The starting design is a nanobody aimed at a Caenorhabditis histone acetyltransferase, possibly a single domain of it. The structures and outcomes described here come from computation, and none has been checked by experiment.

Target sequence: MINLSNPSAIEPEIRQRVQQHLVFVIHSHTCLKRDQENANRISSGQPPRHPPCHLEHCDTFKQLLRHMFECRLGPICSTKYCSSSRKIMKHWKECRDVECVVCAPIRAAQT

Starting nanobody: DVQLVESGGGLVQPGGSLRLSCAASESFKANRAMAWYRQGPGEQRELVAVIYAVNITLYADSVKGRFTISRDNAKNMVYLLMSNLRPEDTAVYYCNRYDRPPWGQGTQVTVSS

Residues are numbered sequentially along each chain, not by an antibody scheme. The binder's CDR2 lies along the target helix bearing Q16, Q20, V23 and H27, and its backbone hydrogen-bonds to target E56 in a neighbouring loop. Framework residues also meet that loop. CDR1 touches the target's C-terminal end at A109 and T111, while CDR3 reaches target H27 and R34.

This design is the first baseline. Each mutant is built on the baseline and replaces it only by doing better.

## Mutant 1

Binder R32 (CDR1) hydrogen-bonds to the backbone of target T111, Y59 (CDR2) holds target E56 through its own backbone, and Y98 (CDR3) hydrogen-bonds to target H27. What do R32->F, Y59->L and Y98->K do together?

Result: Predicted binding is about the same. F32 only grazes the target, and binder A33 loses target A109, but binder R97 picks up the T111 backbone, perhaps compensating. L59 and K98 preserve their predecessors' bonds.

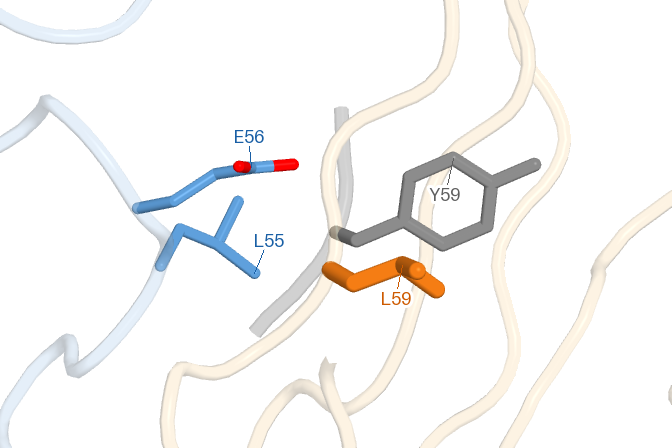
Y59->L beside target L55 and E56, with the old side chain gray, the new one orange and target residues blue. The close-ups each come from a single predicted structure, whose polar contacts are dashed; a bond that most other predictions lack is treated as absent in the text.

## Mutant 2

R32->K shortens the side chain that reaches target T111 but keeps its charge. Does that matter?

Result: The modelled interface holds level. K32 bonds to the backbone of target Q110 instead, suggesting that either flexible donor suits this stretch.

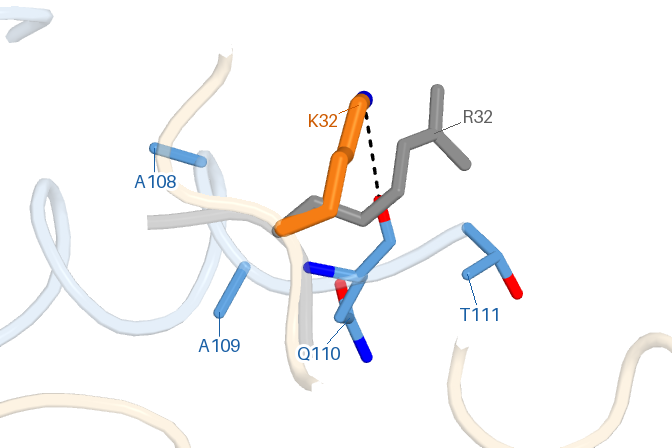
R32->K beside target A108 to T111.

## Mutant 3

Binder I56 in CDR2 rests against target Q19, V23 and I106. How does I56->P fare?

Result: The mutant underperforms badly in silico. P56 touches target Q20 and V23, and backbone bonds from binder N55 to target Q16 and from binder Y59 to target E56 are lost. Proline probably covers less of the patch while distorting the loop.

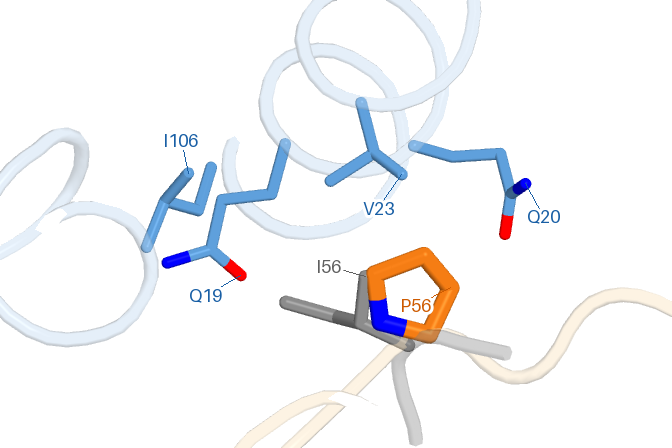
I56->P among target Q19, Q20, V23 and I106.

## Mutant 4

Binder Y52 in CDR2 contacts target V23 and A109. What happens with the larger ring of Y52->W?

Result: This is a better predicted binder and becomes the baseline. W52 keeps those partners and adds target I26, I106 and Q110. The indole likely fills the mostly hydrophobic space between the two helices more completely.

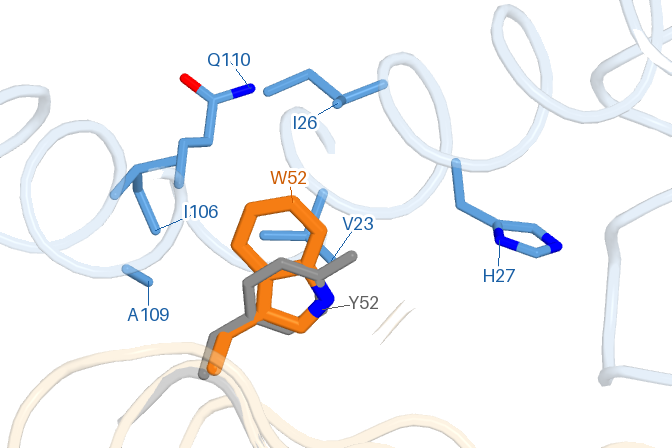
Y52->W among target V23, I26, H27, I106, A109 and Q110.

## Mutant 5

Binder D99 in CDR3 forms a salt bridge with target R34 and lies against it. What does removing the charge with D99->N do?

Result: The prediction hardly moves. N99 hydrogen-bonds to R34, so a neutral polar partner seems sufficient.

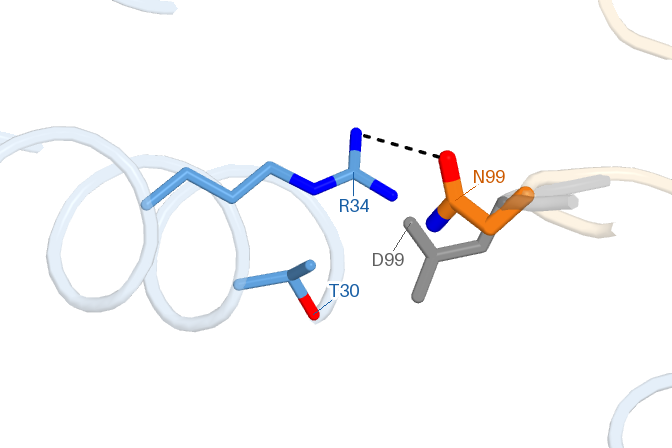
D99->N near target T30 and R34.

## Mutant 6

Binder A33 in CDR1 sits against target A109, and their backbones share a hydrogen bond. What follows from A33->W?

Result: The modelled interface deteriorates sharply. W33 touches target A109 and Q110, but the backbone bond goes, as do binder T57's bond to target Q20 and binder L58's contact with target H27. The bulk probably displaces CDR2.

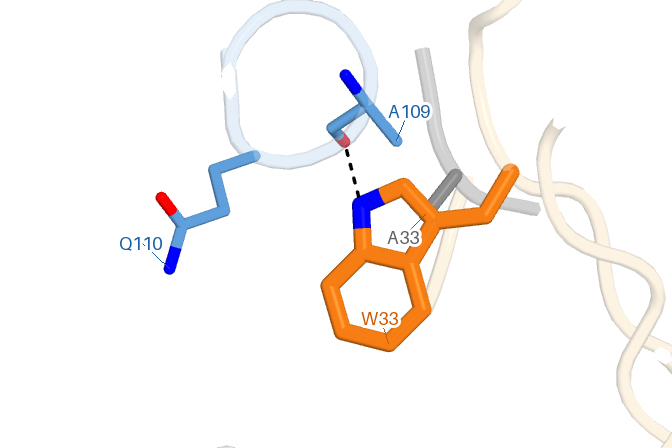
A33->W beside target A109 and Q110.

## Mutant 7

Binder W52 spans two target helices, L58 (CDR2) covers target V23, F24, H27 and L55, and D99 pairs with target R34. How do W52->D, L58->F and D99->E perform?

Result: A far weaker binder is expected, with no reliably placed complex. Putting a charge in W52's hydrophobic site is a plausible cause, though the changes cannot be separated.

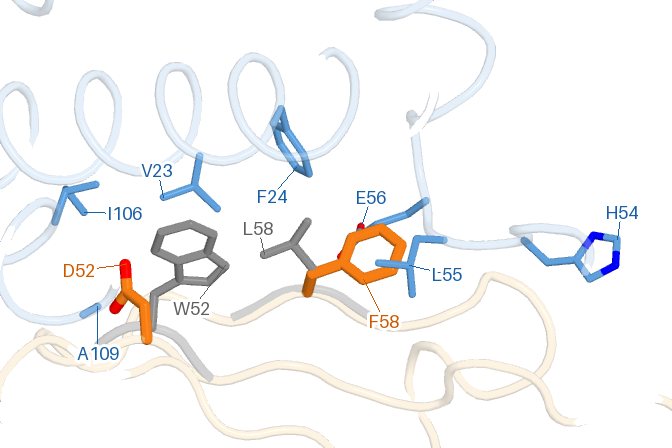
L58->F and W52->D laid onto the baseline's pose, near target V23, F24, L55 and I106.

## Mutant 8

Binder Y59 bonds to target E56, Y98 both bonds to and leans on target H27, and D99 meets target R34. What comes of Y59->F, Y98->F and D99->S?

Result: Predicted binding is much poorer. F59 retains the backbone bonds, but F98 only brushes H27 and S99 has no stable partner. Losing both CDR3 attachments at once may be the cost.

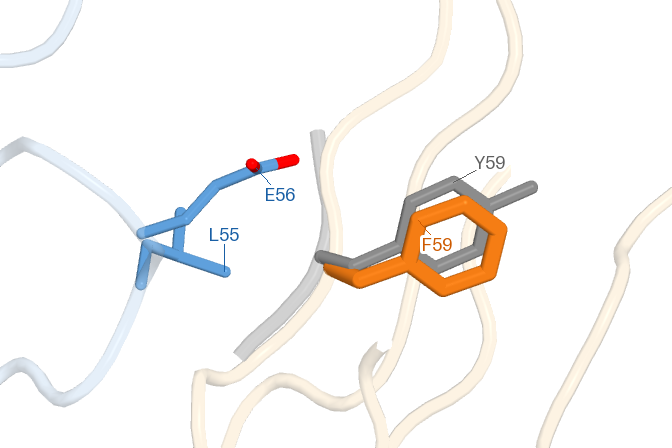
Y59->F beside target L55 and E56.

## Mutant 9

Binder V50 in CDR2 skims target L55, L58 covers the patch around target F24, and D99 pairs with target R34. What is the effect of V50->A, L58->H and D99->E?

Result: The mutant falls far behind in silico, and its placement is uncertain. A polar histidine may suit that largely nonpolar patch poorly, but no contacts are available to confirm this.

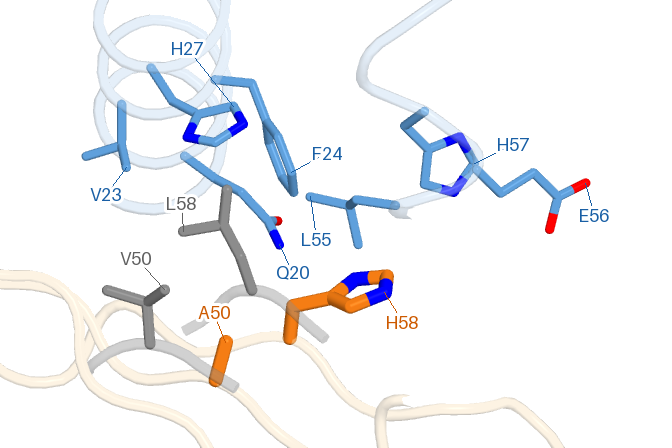
L58->H and V50->A near target V23, F24, H27 and L55.

## Mutant 10

Binder N55 in CDR2 lies against target Q16 and bonds to it through the backbone. Does N55->S alter the picture?

Result: Expected binding is essentially unchanged. S55 also hydrogen-bonds to Q16, so a smaller polar residue apparently serves.

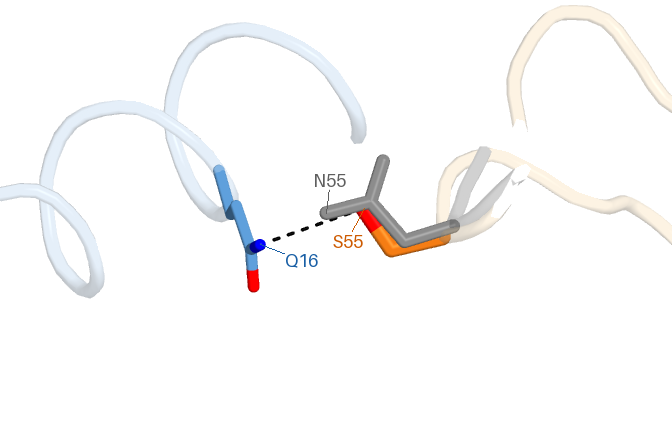
N55->S beside target Q16.

## Mutant 11

Binder N31 in CDR1 grazes target A108 and A109, R32 bonds to target T111, and Y98 engages target H27. Where do N31->M, R32->T and Y98->T lead?

Result: The modelled interface deteriorates greatly. M31 settles against target P105 and A108, but neither threonine keeps a lasting contact, and binder A33 loses its backbone bond. The new packing apparently cannot offset these combined losses.

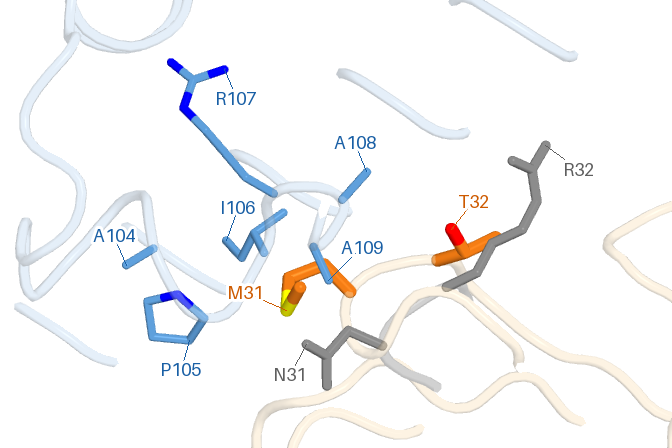
N31->M and R32->T near target A104 to A109, with the old binder laid onto the new pose.

## Mutant 12

Binder N31 lightly touches target A108 and A109, Y59 holds target E56, and Y98 holds target H27. What about N31->D, Y59->K and Y98->T?

Result: This is a much poorer predicted binder, without a dependable pose. Y98->T recurs from mutant 11, but the cause remains unresolved.

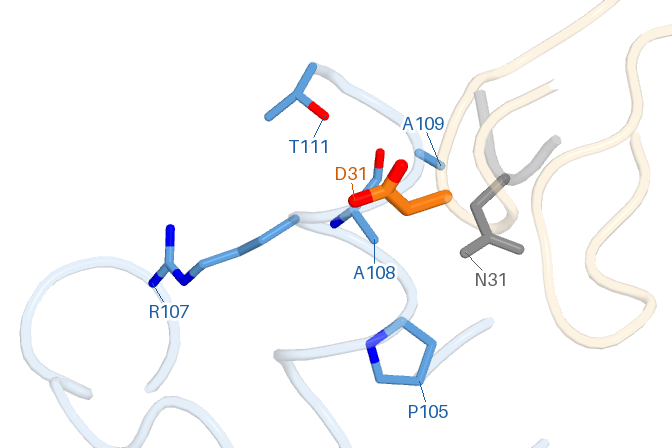
N31->D laid onto the baseline's pose, near target P105, A108 and A109.

## Mutant 13

Binder R32 reaches target T111, L58 covers target V23, F24, H27 and L55, and Y98 bonds to H27. How do R32->K, L58->A and Y98->E compare with the baseline?

Result: The two are roughly tied in silico. K32 bonds to the backbones of target A109 and T111, A58 touches target L55 and E56, and E98 makes only faint contact. Binder W52 now reaches target F24 and H27, possibly replacing the leucine's packing.

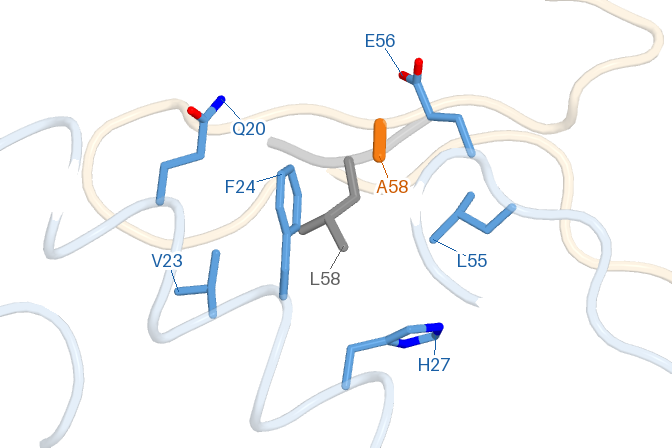
L58->A near target V23, F24, H27, L55 and E56.

## Mutant 14

Binder A33 adjoins target A109, while W52 and L58 share target V23 and cover its surroundings. What do A33->F, W52->M and L58->V produce?

Result: Binding is expected to be far weaker, and no trustworthy pose emerges. Bulk at position 33 echoes mutant 6, though losing the indole could also contribute.

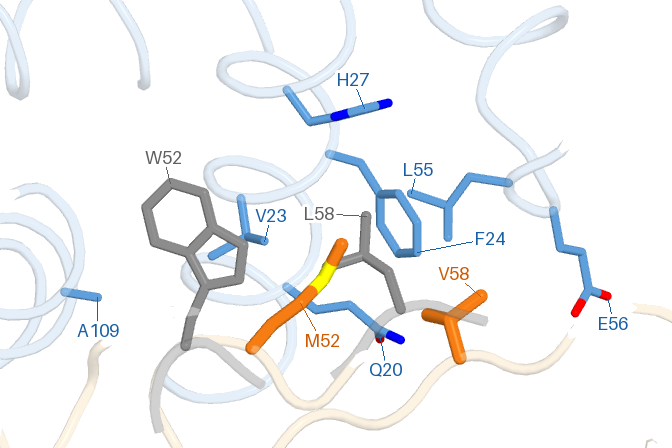
L58->V and W52->M near target V23, F24, L55 and A109.

## Mutant 15

R32->W puts a large aromatic where the binder bonds to the backbone of target T111. How does it do?

Result: The mutant underperforms in silico. W32 finds no steady partner, and binder A33 and W52 both lose target A109. Mutant 1 tolerated similar losses with phenylalanine and other changes, so the contacts do not fully explain this drop.

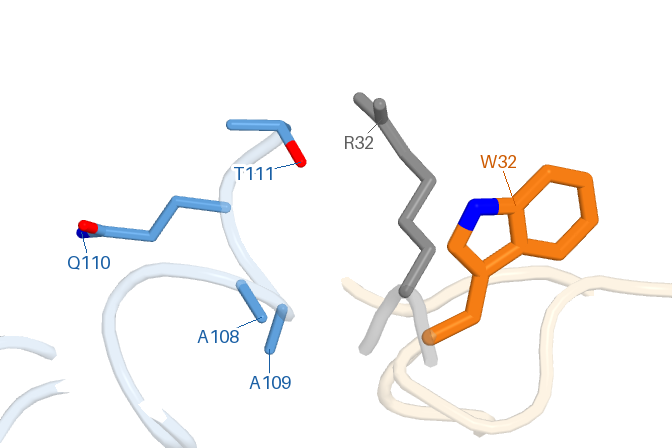
R32->W beside target A108 to T111.

## Mutant 16

In this baseline, binder I56 contacts target Q19 and V23. What does the similarly sized but polar I56->N do?

Result: It makes a poorer predicted binder. N56 keeps V23 and hydrogen-bonds to target Q20, but loses Q19. Together with the proline result, this suggests that isoleucine's branched, nonpolar surface fits here better.

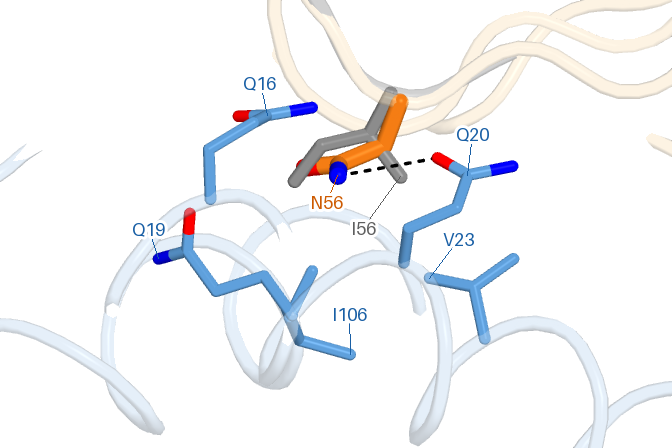
I56->N near target Q19, Q20 and V23.

## Mutant 17

The CDR2 backbone bonds to target Q20 at binder T57 and to target E56 at Y59, while Y98 engages target H27. What follows from T57->L, Y59->E and Y98->L?

Result: The modelled interface deteriorates, and the nanobody sits differently. L57 meets target V23, F24 and H27, L98 moves to target Q19 and Q20, and E59 has no lasting contact. The new arrangement may not make up for losing the hold on E56.

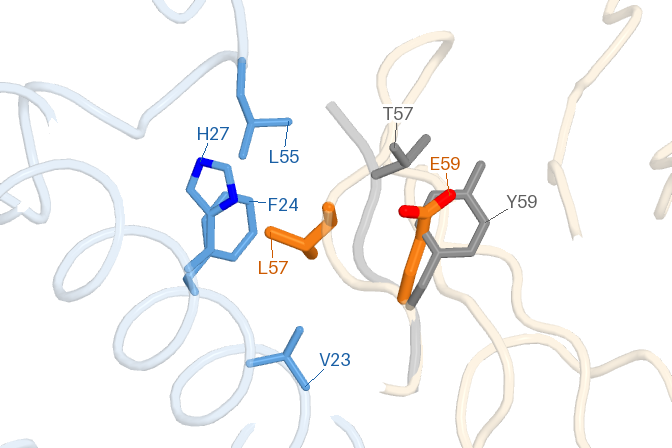
T57->L and Y59->E near target V23, F24, H27 and L55, with the old binder laid onto the new pose.

## Mutant 18

L58->A trims the side chain covering target V23, F24, H27 and L55. What does it do alone?

Result: Predicted binding stays about level. A58 touches target F24, L55 and E56, while binder V50 gains L55 and binder W52 gains F24 at the expense of target I106 and A109. As in mutant 13, neighbours seem to fill the gap.

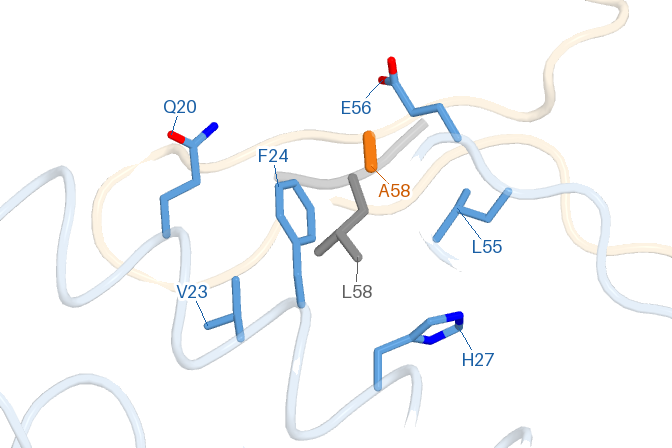
L58->A beside target V23, F24, H27, L55 and E56.

## Mutant 19

Binder R32 bonds to target T111, A53 in CDR2 has no steady contact, and D99 pairs with target R34. How do R32->K, A53->I and D99->N fare?

Result: The mutant outperforms the baseline in silico and replaces it. K32 bonds to target A108 and T111, I53 rests on target P105 and I106, and N99 bonds to target R34. R32->K and D99->N were each neutral earlier, so the new hydrophobic contact is a likely contributor, but A53->I is never tested alone.

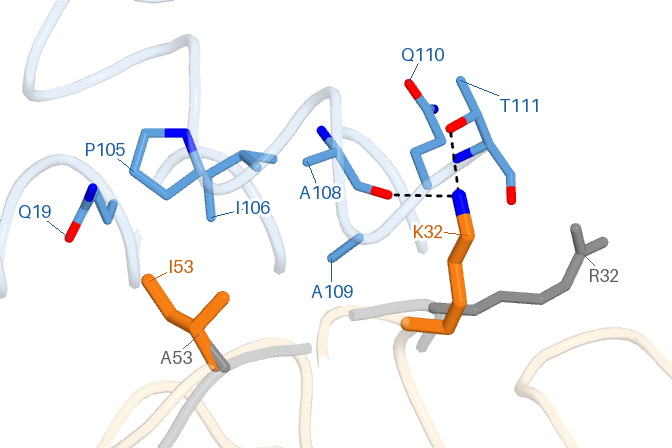
R32->K and A53->I near target P105, I106, A108 and T111.

## The design and its target

The best design is mutant 19, carrying R32->K, Y52->W, A53->I and D99->N. It is expected to be a much stronger binder than the start, and its interface is predicted with confidence.

Final sequence: DVQLVESGGGLVQPGGSLRLSCAASESFKANKAMAWYRQGPGEQRELVAVIWIVNITLYADSVKGRFTISRDNAKNMVYLLMSNLRPEDTAVYYCNRYNRPPWGQGTQVTVSS

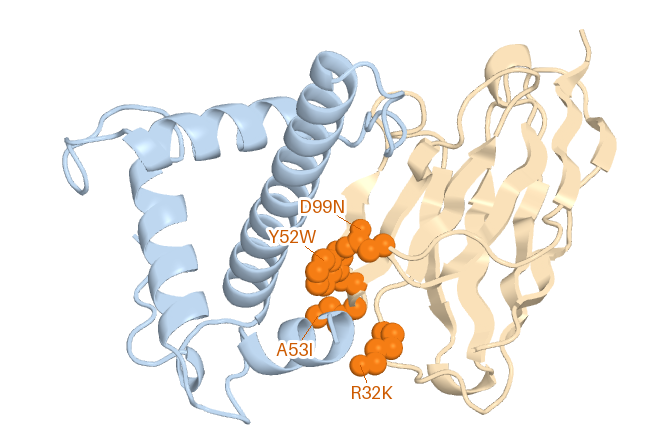
The final complex, with the target pale blue, the binder pale orange and side chains that differ from the start shown as orange spheres.

The predictions favor a hydrophobic CDR2 face across the target's two helices. That means tryptophan at binder position 52 against target V23, I26 and I106, isoleucine at 56, and probably isoleucine at 53 against target P105 and I106. Position 58 accepts leucine or alanine.

Around that face, they favor keeping the backbone bonds from binder 57 to target Q20 and from binder 59 to target E56. Lysine or arginine suits position 32, with small alanine at 33. Small polar residues serve at 55, and aspartate or asparagine at 99 faces target R34. Tyrosine at 98 engages target H27, although lysine and glutamate are tolerated in combinations.

They disfavor tryptophan at 32 or 33 and proline or asparagine at 56. On the less certain evidence of combined changes, they also argue against replacing W52 or giving up both CDR3 attachments at once.